# Designing a minibinder for a phosphotransferase family protein

Our target is a phosphotransferase enzyme family protein from Actinomycetes.

Target sequence: MDQLPLGRDALLRVGGLIRQIHDASEGVKLPATDGWKMLLPAEEPDLMCHNDLAPWNLIMGERWVFIDWDAAGPSTRLWDLAYAAQSFGLLFDEQPVAEAALRLRAVVDGYGADAAMRKALPEALVKRTAAMYDLLESSYRRESSPGPTCT

Starting binder sequence: PSLTMLMIQDSQGESEETRRALSSRVEEVDEALGDNEEAKELLRRKTANATNVELFEIILEFFLRYL

Folding the sequences together gives this model.
Amino acid sequence: MDQLPLGRDALLRVGGLIRQIHDASEGVKLPATDGWKMLLPAEEPDLMCHNDLAPWNLIMGERWVFIDWDAAGPSTRLWDLAYAAQSFGLLFDEQPVAEAALRLRAVVDGYGADAAMRKALPEALVKRTAAMYDLLESSYRRESSPGPTCT
Amino acid sequence: PSLTMLMIQDSQGESEETRRALSSRVEEVDEALGDNEEAKELLRRKTANATNVELFEIILEFFLRYL
């Protein structure tokens, strides 16, 4: 079923769900990362994260559940949230500034991000988008074939 | 074009077209700030000598903190 764009209340719930996932992952030991292939590695990873938190990976039944954990691995709350904020904030879509701000803020508010995280998030969003572009461009040039599937 | 697409296009080198589109978005932010003169002054100061990448970051900062 096609999904309509999520409203503010749904985005608040998404943010809260992501926070619950991150909090539940605390205490899980990170695997040794020597040779571990992260397509979009975070600096100084400290938490096992989904790394592909997007609307098409969210099942909205009676309980809301993220699926497709193929990209999961060592990351940070900030790096994982940056992708989620971009994806659920529709920052790839052309939209009025006021609506983009409302969507981005709803995800971040639902997550319960503190002041330090809110201050760091703009740079993380820019860096993650640039890294995604670099990955896609290098994969295309290197082989002219589908790149690694770890997203 | 979306903010994300402008950032991707700019990663191939700063362009005047991208700068113009970003300046338009900054003007939208300024308008959305309404009567918040302190935030408008901060926006003006932060954007005065900003690169295109810095403009993206400033716009997002204002989304999260001032809008």
């Amino acid at each position: 079923m096609d999904q309509l764009p999520l409203g503010r209340d749904a985005l608040l719930r998404v943010g809260g769900l992501i926070r619950q996932i991150h909090d539940a992952s605390e205490g899980v030991k990170l695997p040794a990362t020597d040779g571990w292939k992260m397509l979009l590695p975070a600096e100084e990873p400290d938490l096992m994260c989904h790394n592909d938190l997007a609307p098409w990976n969210l099942i909205m039944g009676e309980r809301w559940v993220f699926i497709d954990w193929d990209a999961a691995g060592p990351s940070t709350r900030l790096w994982d949230l940056a992708y989620a904020a971009q994806s659920f904030g529709l920052l790839f879509d052309e939209q009025p500034v006021a609506e983009a701000a409302l969507r981005l803020r709803a995800v971040v508010d639902g997550y319960g991000a503190d002041a330090a995280m809110r201050k760091a998030l703009p740079e993380a969003l820019v860096k993650r988008t640039a890294a995604m572009y670099d990955l896609l461009e290098s994969s295309y040039r290197r082989e002219s074939s589908p790149g690694p599937t770890c997203t | 074009p979306s903010l994300t697409m402008l950032m991707i296009q700019d990663s191939q080198g700063e362009s005047e077209e991208t700068r113009r589109a970003l300046s338009s978005r900054v003007e939208e932010v300024d308008e959305a700030l309404g009567d918040n003169e302190e935030a408008k002054e901060l926006l003006r100061r932060k954007t005065a000598n900003a690169t295109n990448v810095e403009l993206f970051e400033i716009i997002l900062e204002f989304f999260l903190r001032y809008l």

Every structure and every effect on binding that we discuss comes from computation, and none has been measured in the lab.

## The patch around target residues V97 and A101

We begin with E28I, in helix 2 of the binder, which is predicted to destabilize the complex severely. The original glutamate lies against the target's V97 and forms a hydrogen bond to its backbone. Isoleucine might seem a natural partner for a valine, but its side chain cannot make that bond. The mutant has no reliable modelled position on the target, so we can only infer that the bond helps set the binder in place. We keep E28.

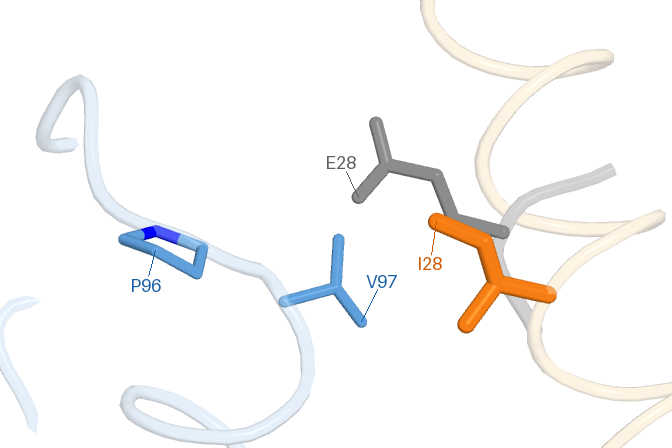
E28I near target P96 and V97, with the old side chain in gray, the new one in orange and the target's residues in blue. Only one of the repeated predictions is pictured each time, with dashes for its possible hydrogen bonds; the discussion ignores those that don't recur across predictions.

F63M, in helix 4, is predicted to stabilize the complex. Both side chains nestle among target V97, A100, A101 and L104, but with methionine there is also a backbone hydrogen bond to target R105. Nearby, the binder's R25 replaces its V29 against target V97. Perhaps a flexible chain fits this nonpolar patch more comfortably than a rigid ring. This mutant becomes the current lead, and we build on it.

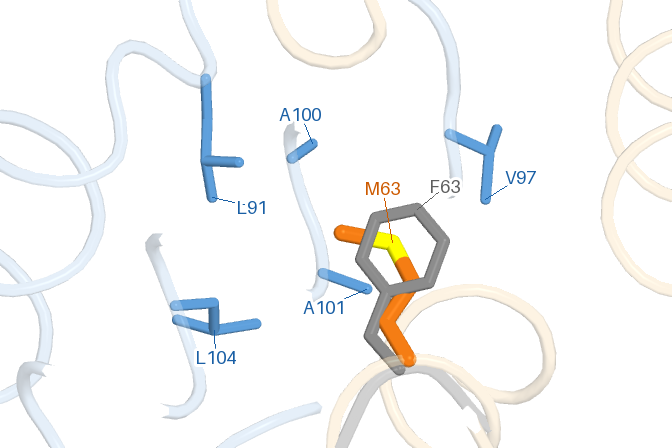
F63M among target L91, V97, A100, A101 and L104.

At the binder's C-terminus, L67P is predicted to destabilize the complex relative to that lead. Leucine rests on target A101 while its backbone forms a hydrogen bond to target R105. Proline gives up both interactions and only grazes R105. Its ring curls back onto its own backbone, so it probably lacks the reach to cover A101. We set it aside.

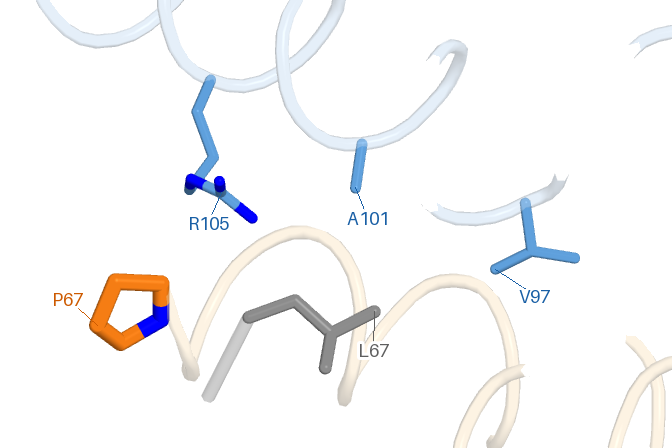
L67P beside target V97, A101 and R105.

Put asparagine there instead, L67N, and the prediction is again a less stable complex. Asparagine is close to leucine in shape, yet it too loses the A101 contact and the hydrogen bond, leaving only a faint touch on the target's R105. A polar amide presumably has little reason to leave water for an alanine methyl group. Leucine stays.

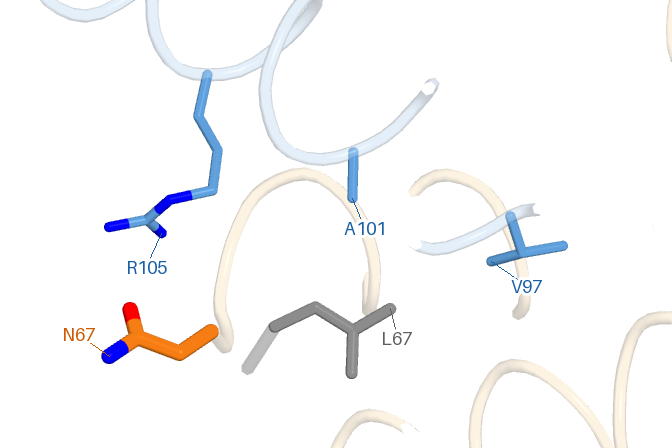
L67N beside target V97, A101 and R105.

With L67V, predicted stability is about that of the current lead. Valine also loses the bond to target R105, but it still covers target A101. Meanwhile, the binder's V29 takes back the V97 contact from R25. Compare the substitutions at position 67: all lose the hydrogen bond, and only those that also leave A101 suffer. That suggests the nonpolar contact is what matters here. Valine offers no advantage, so we continue with L67.

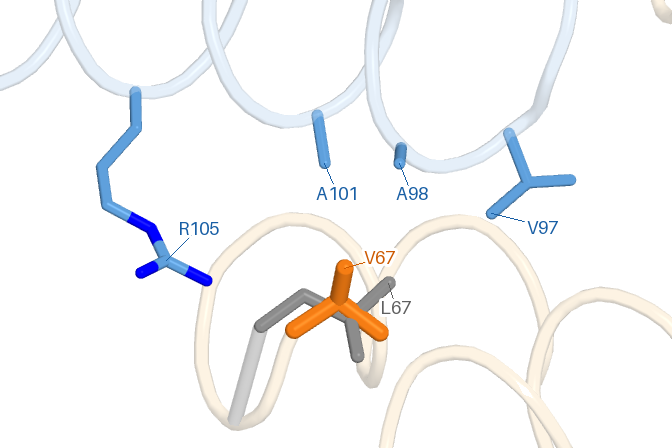
L67V with target V97, A98, A101 and R105.

## The target's L91 loop and the pocket at L104

Over in helix 1 of the binder, T4N is predicted to leave stability essentially unchanged. Threonine leans on target F92 and holds the backbone of target L91 through both its own backbone and its hydroxyl. Asparagine keeps the bond between backbones, directs its side-chain hydrogen bond to target Q86, and touches Q86, L91, F92 and T129. The new contacts may simply make up for the lost bond, and we retain threonine.

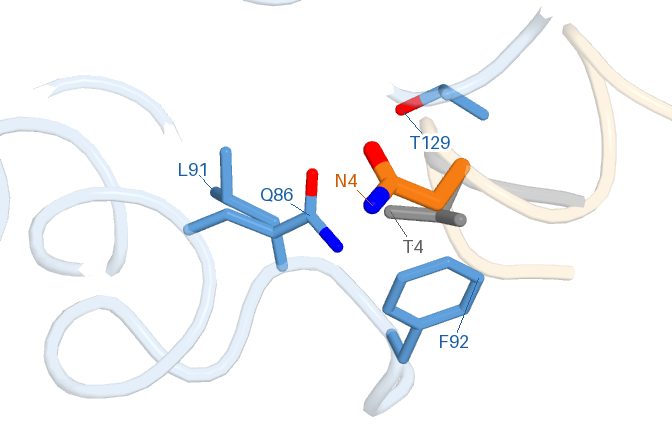
T4N among target Q86, L91, F92 and T129.

Back in helix 4, L64D is predicted to destabilize the complex greatly. Leucine fills a hydrophobic pocket formed by target L104, V108, L121 and P122. Aspartate abandons all of that and forms a salt bridge with target R118, while the binder's E57 picks up a contact with P122. The likely lesson is that an ion pair at the rim cannot repay the cost of emptying a greasy pocket. We keep L64.

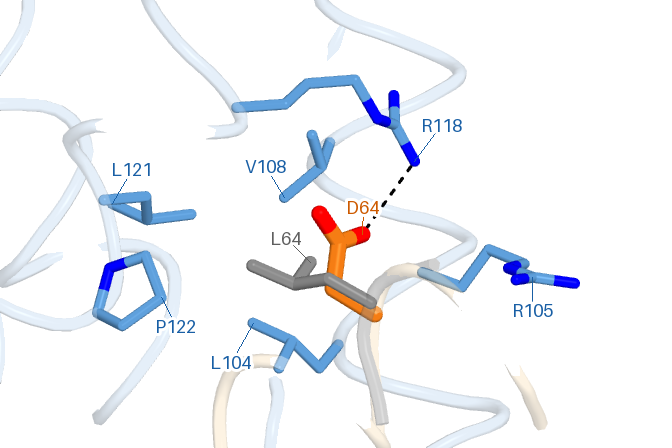
L64D with target L104, R105, V108, R118, L121 and P122.

At the binder's N-terminus, P1M makes no appreciable difference to predicted stability. Proline only brushes target E94, whereas methionine forms a backbone hydrogen bond to it. The binder's R25 also gains a bond to the backbone of target Q95. Hydrogen bonds at an exposed edge compete with water, which may be why these add so little. The current lead stands.

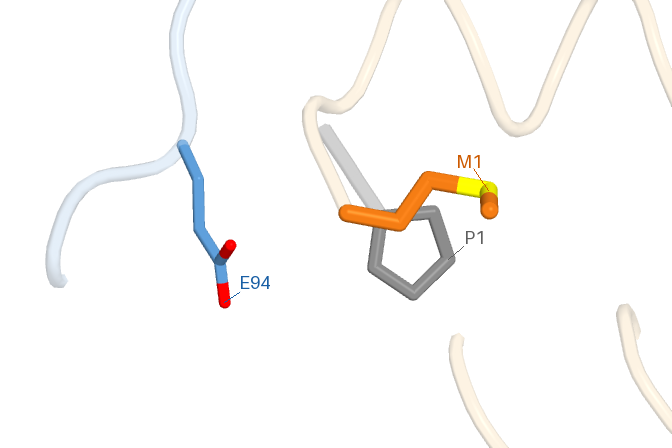
P1M next to target E94.

Now we return to position 4 with T4F, and the complex is predicted to be about as stable as before. Threonine's hydrogen bonds to target L91 disappear, as does the bond from the binder's M63 to target R105. In exchange, the ring spreads over target Q86, L91, F92, L125 and T129. This looks like an even trade of polar bonds for buried surface, and we do not carry it forward.

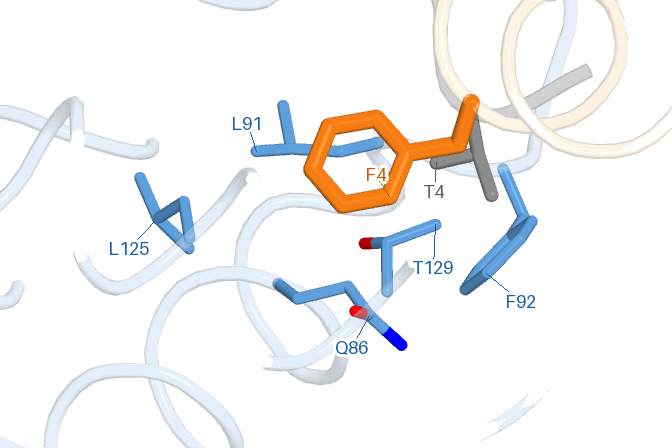
T4F among target Q86, L91, F92, L125 and T129.

## Binder helix 1 against target F92 and T129

One turn along the helix, I8L is predicted neither to stabilize nor to destabilize the complex noticeably. In the current lead, isoleucine touches target Y133, and leucine reaches T129 as well. Other binder residues adjust: M7 leaves target V126, E57 and E61 settle against target P122, and E57 is no longer close to the like charge of target E123. These shifts seem to cancel, so I8 remains.

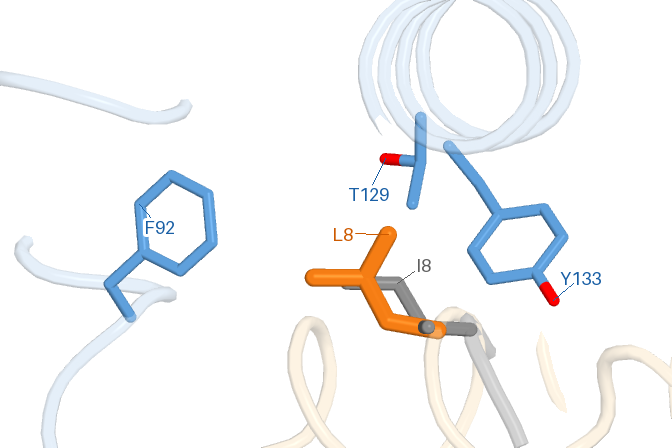
I8L with target F92, T129 and Y133.

Next door, M7I also comes out neutral in the prediction. Methionine lies across target V126 and T129, and isoleucine keeps those partners while adding A130. This stretch of target helix appears content with either nonpolar side chain, whether flexible or branched. We stay with methionine.

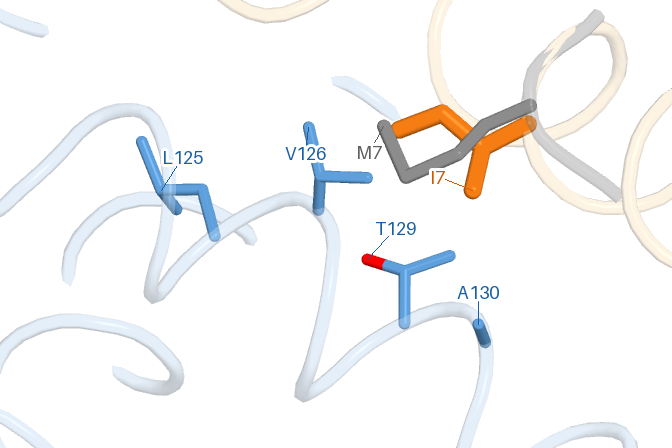
M7I facing target L125, V126, T129 and A130.

T4S leaves the modelled stability much where it is. Serine lacks threonine's methyl group but retains the hydroxyl, and it preserves the hydrogen bonds to target L91 and the contact with F92. It also bonds to target Q86, while the binder's I8 comes to rest on F92. So serine, asparagine and phenylalanine all roughly match threonine, which suggests there are several equally good ways to occupy this site. The lead keeps T4.

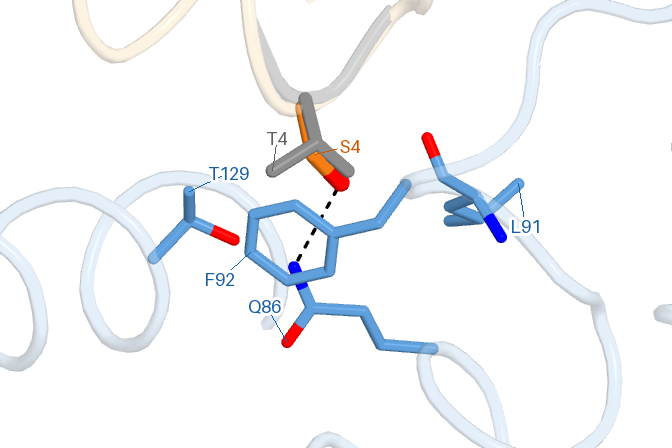
T4S among target Q86, L91, F92 and T129.

## The binder's periphery and the target helix around V126

In helix 3 of the binder, A48K has no notable predicted effect on the complex. Neither alanine nor lysine makes a lasting contact with the target. A long, charged side chain can presumably sit in solvent here without disturbing anything, and we leave the alanine in place.

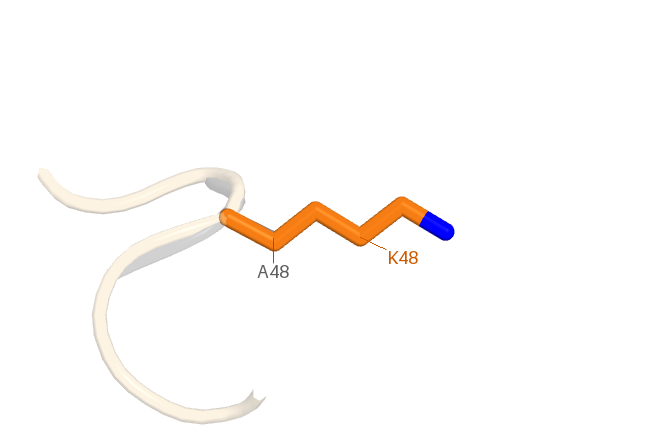
A48K, with no target residue close enough to be drawn.

D10A, in helix 1, is predicted to stabilize the complex strongly. Yet neither the aspartate nor the alanine holds any steady contact with the target. The differences lie elsewhere. The binder's L3 now lies against target L91 and forms a hydrogen bond with it, backbone to backbone. The binder's S2 gains contact with target E94 but loses its bond to the F92 backbone, and the binder's Q12 lets go of target Y133.

How might that happen? Alanine favors a helix much more than aspartate does, so it may steady helix 1 and help seat its first turn against the target loop. Removing a negative charge could also contribute. The contacts alone do not settle the cause. The current lead now carries D10A along with F63M.

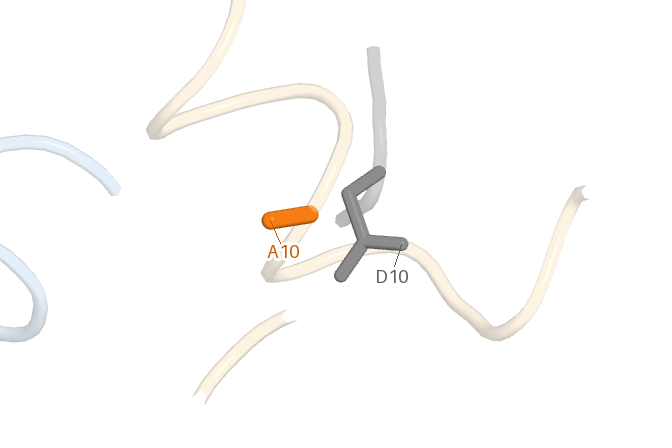
D10A, with no target residue near enough to appear.

On that background, F56A in helix 4 is predicted to stabilize the complex further. Phenylalanine presses on target V126, while alanine scarcely reaches it, and no new contact appears to explain the gain. One possibility is that the bulky ring crowds the interface and keeps its neighbors from sitting comfortably. We add F56A to the current lead.

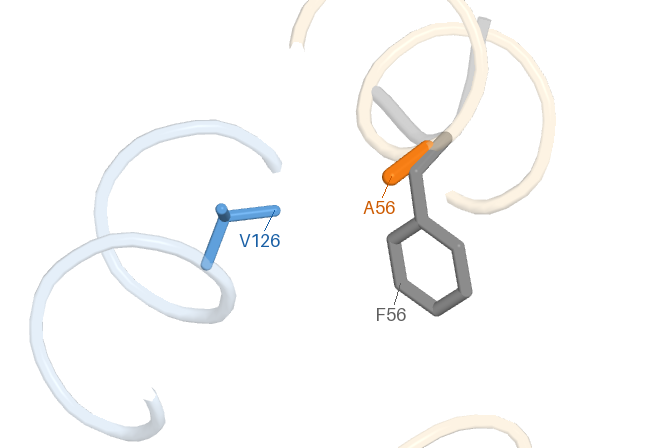
F56A opposite target V126.

A turn farther along, L60M is predicted to be about as stable in complex as this new lead. Leucine and methionine both sit on target P122 and L125. Around them, the binder's V29 gains contact with target V97, its M63 reaches target L104, and its E61 replaces E57 against target P122. Similar size and hydrophobicity probably make the two side chains interchangeable here, and we keep leucine.

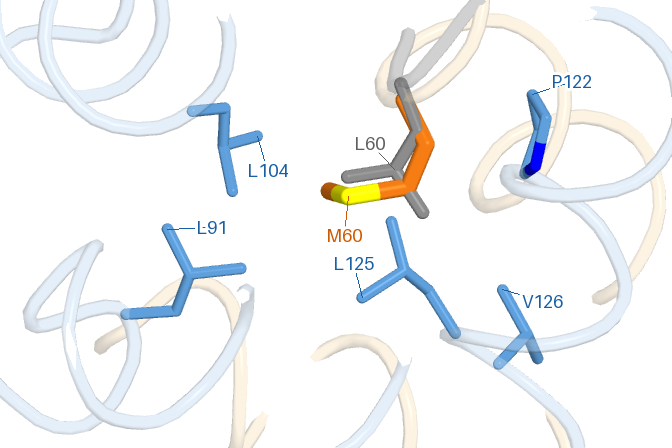
L60M with target L91, L104, P122, L125 and V126.

## The interface as a whole

The best design of the series combines D10A, F56A and F63M. It is predicted to form a far more stable complex than the starting binder, and its interface is modelled with confidence.

Final binder sequence: PSLTMLMIQASQGESEETRRALSSRVEEVDEALGDNEEAKELLRRKTANATNVELAEIILEFMLRYL

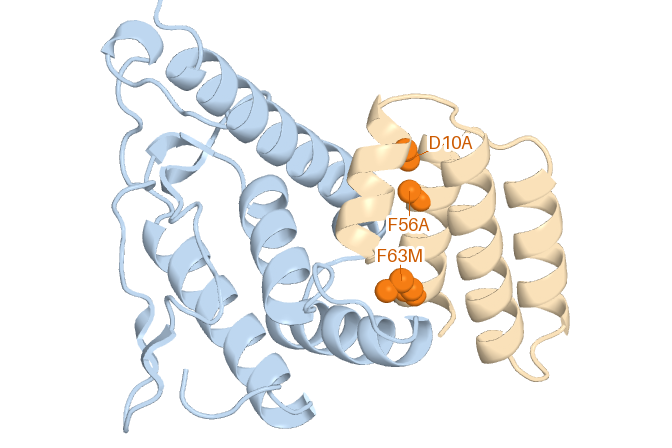
The whole final complex, with the target in pale blue, the binder in pale orange and the side chains changed by D10A, F56A and F63M as orange spheres.

So what does this target want from a binder? The predictions favor a hydrophobic stripe along binder helix 4 and its tail. L60, or a methionine in its place, covers target P122 and L125, while L64 fills the pocket between target L104, V108, L121 and P122. Leucine or valine at position 67 covers target A101. Aromatic bulk seems less welcome on this helix, where methionine is preferred to phenylalanine at position 63, and alanine to phenylalanine at position 56.

The favored design also grips the target's backbone, with binder E28 bonding to V97, L3 to L91, and T4 to both L91 and F92. Position 4 nonetheless accepts small polar side chains or an aromatic ring. Medium-sized nonpolar residues at binder positions 7 and 8 cover the target helix from L125 to Y133, and alanine is strongly preferred to aspartate at position 10, even without direct contact.

The predictions argue against trading the hydrogen bond of binder E28 for a nonpolar side chain, putting an acid at position 64, or ending the chain with proline or asparagine. They also caution against judging a substitution by the contacts it adds, since many mutants gain contacts with no gain in predicted stability.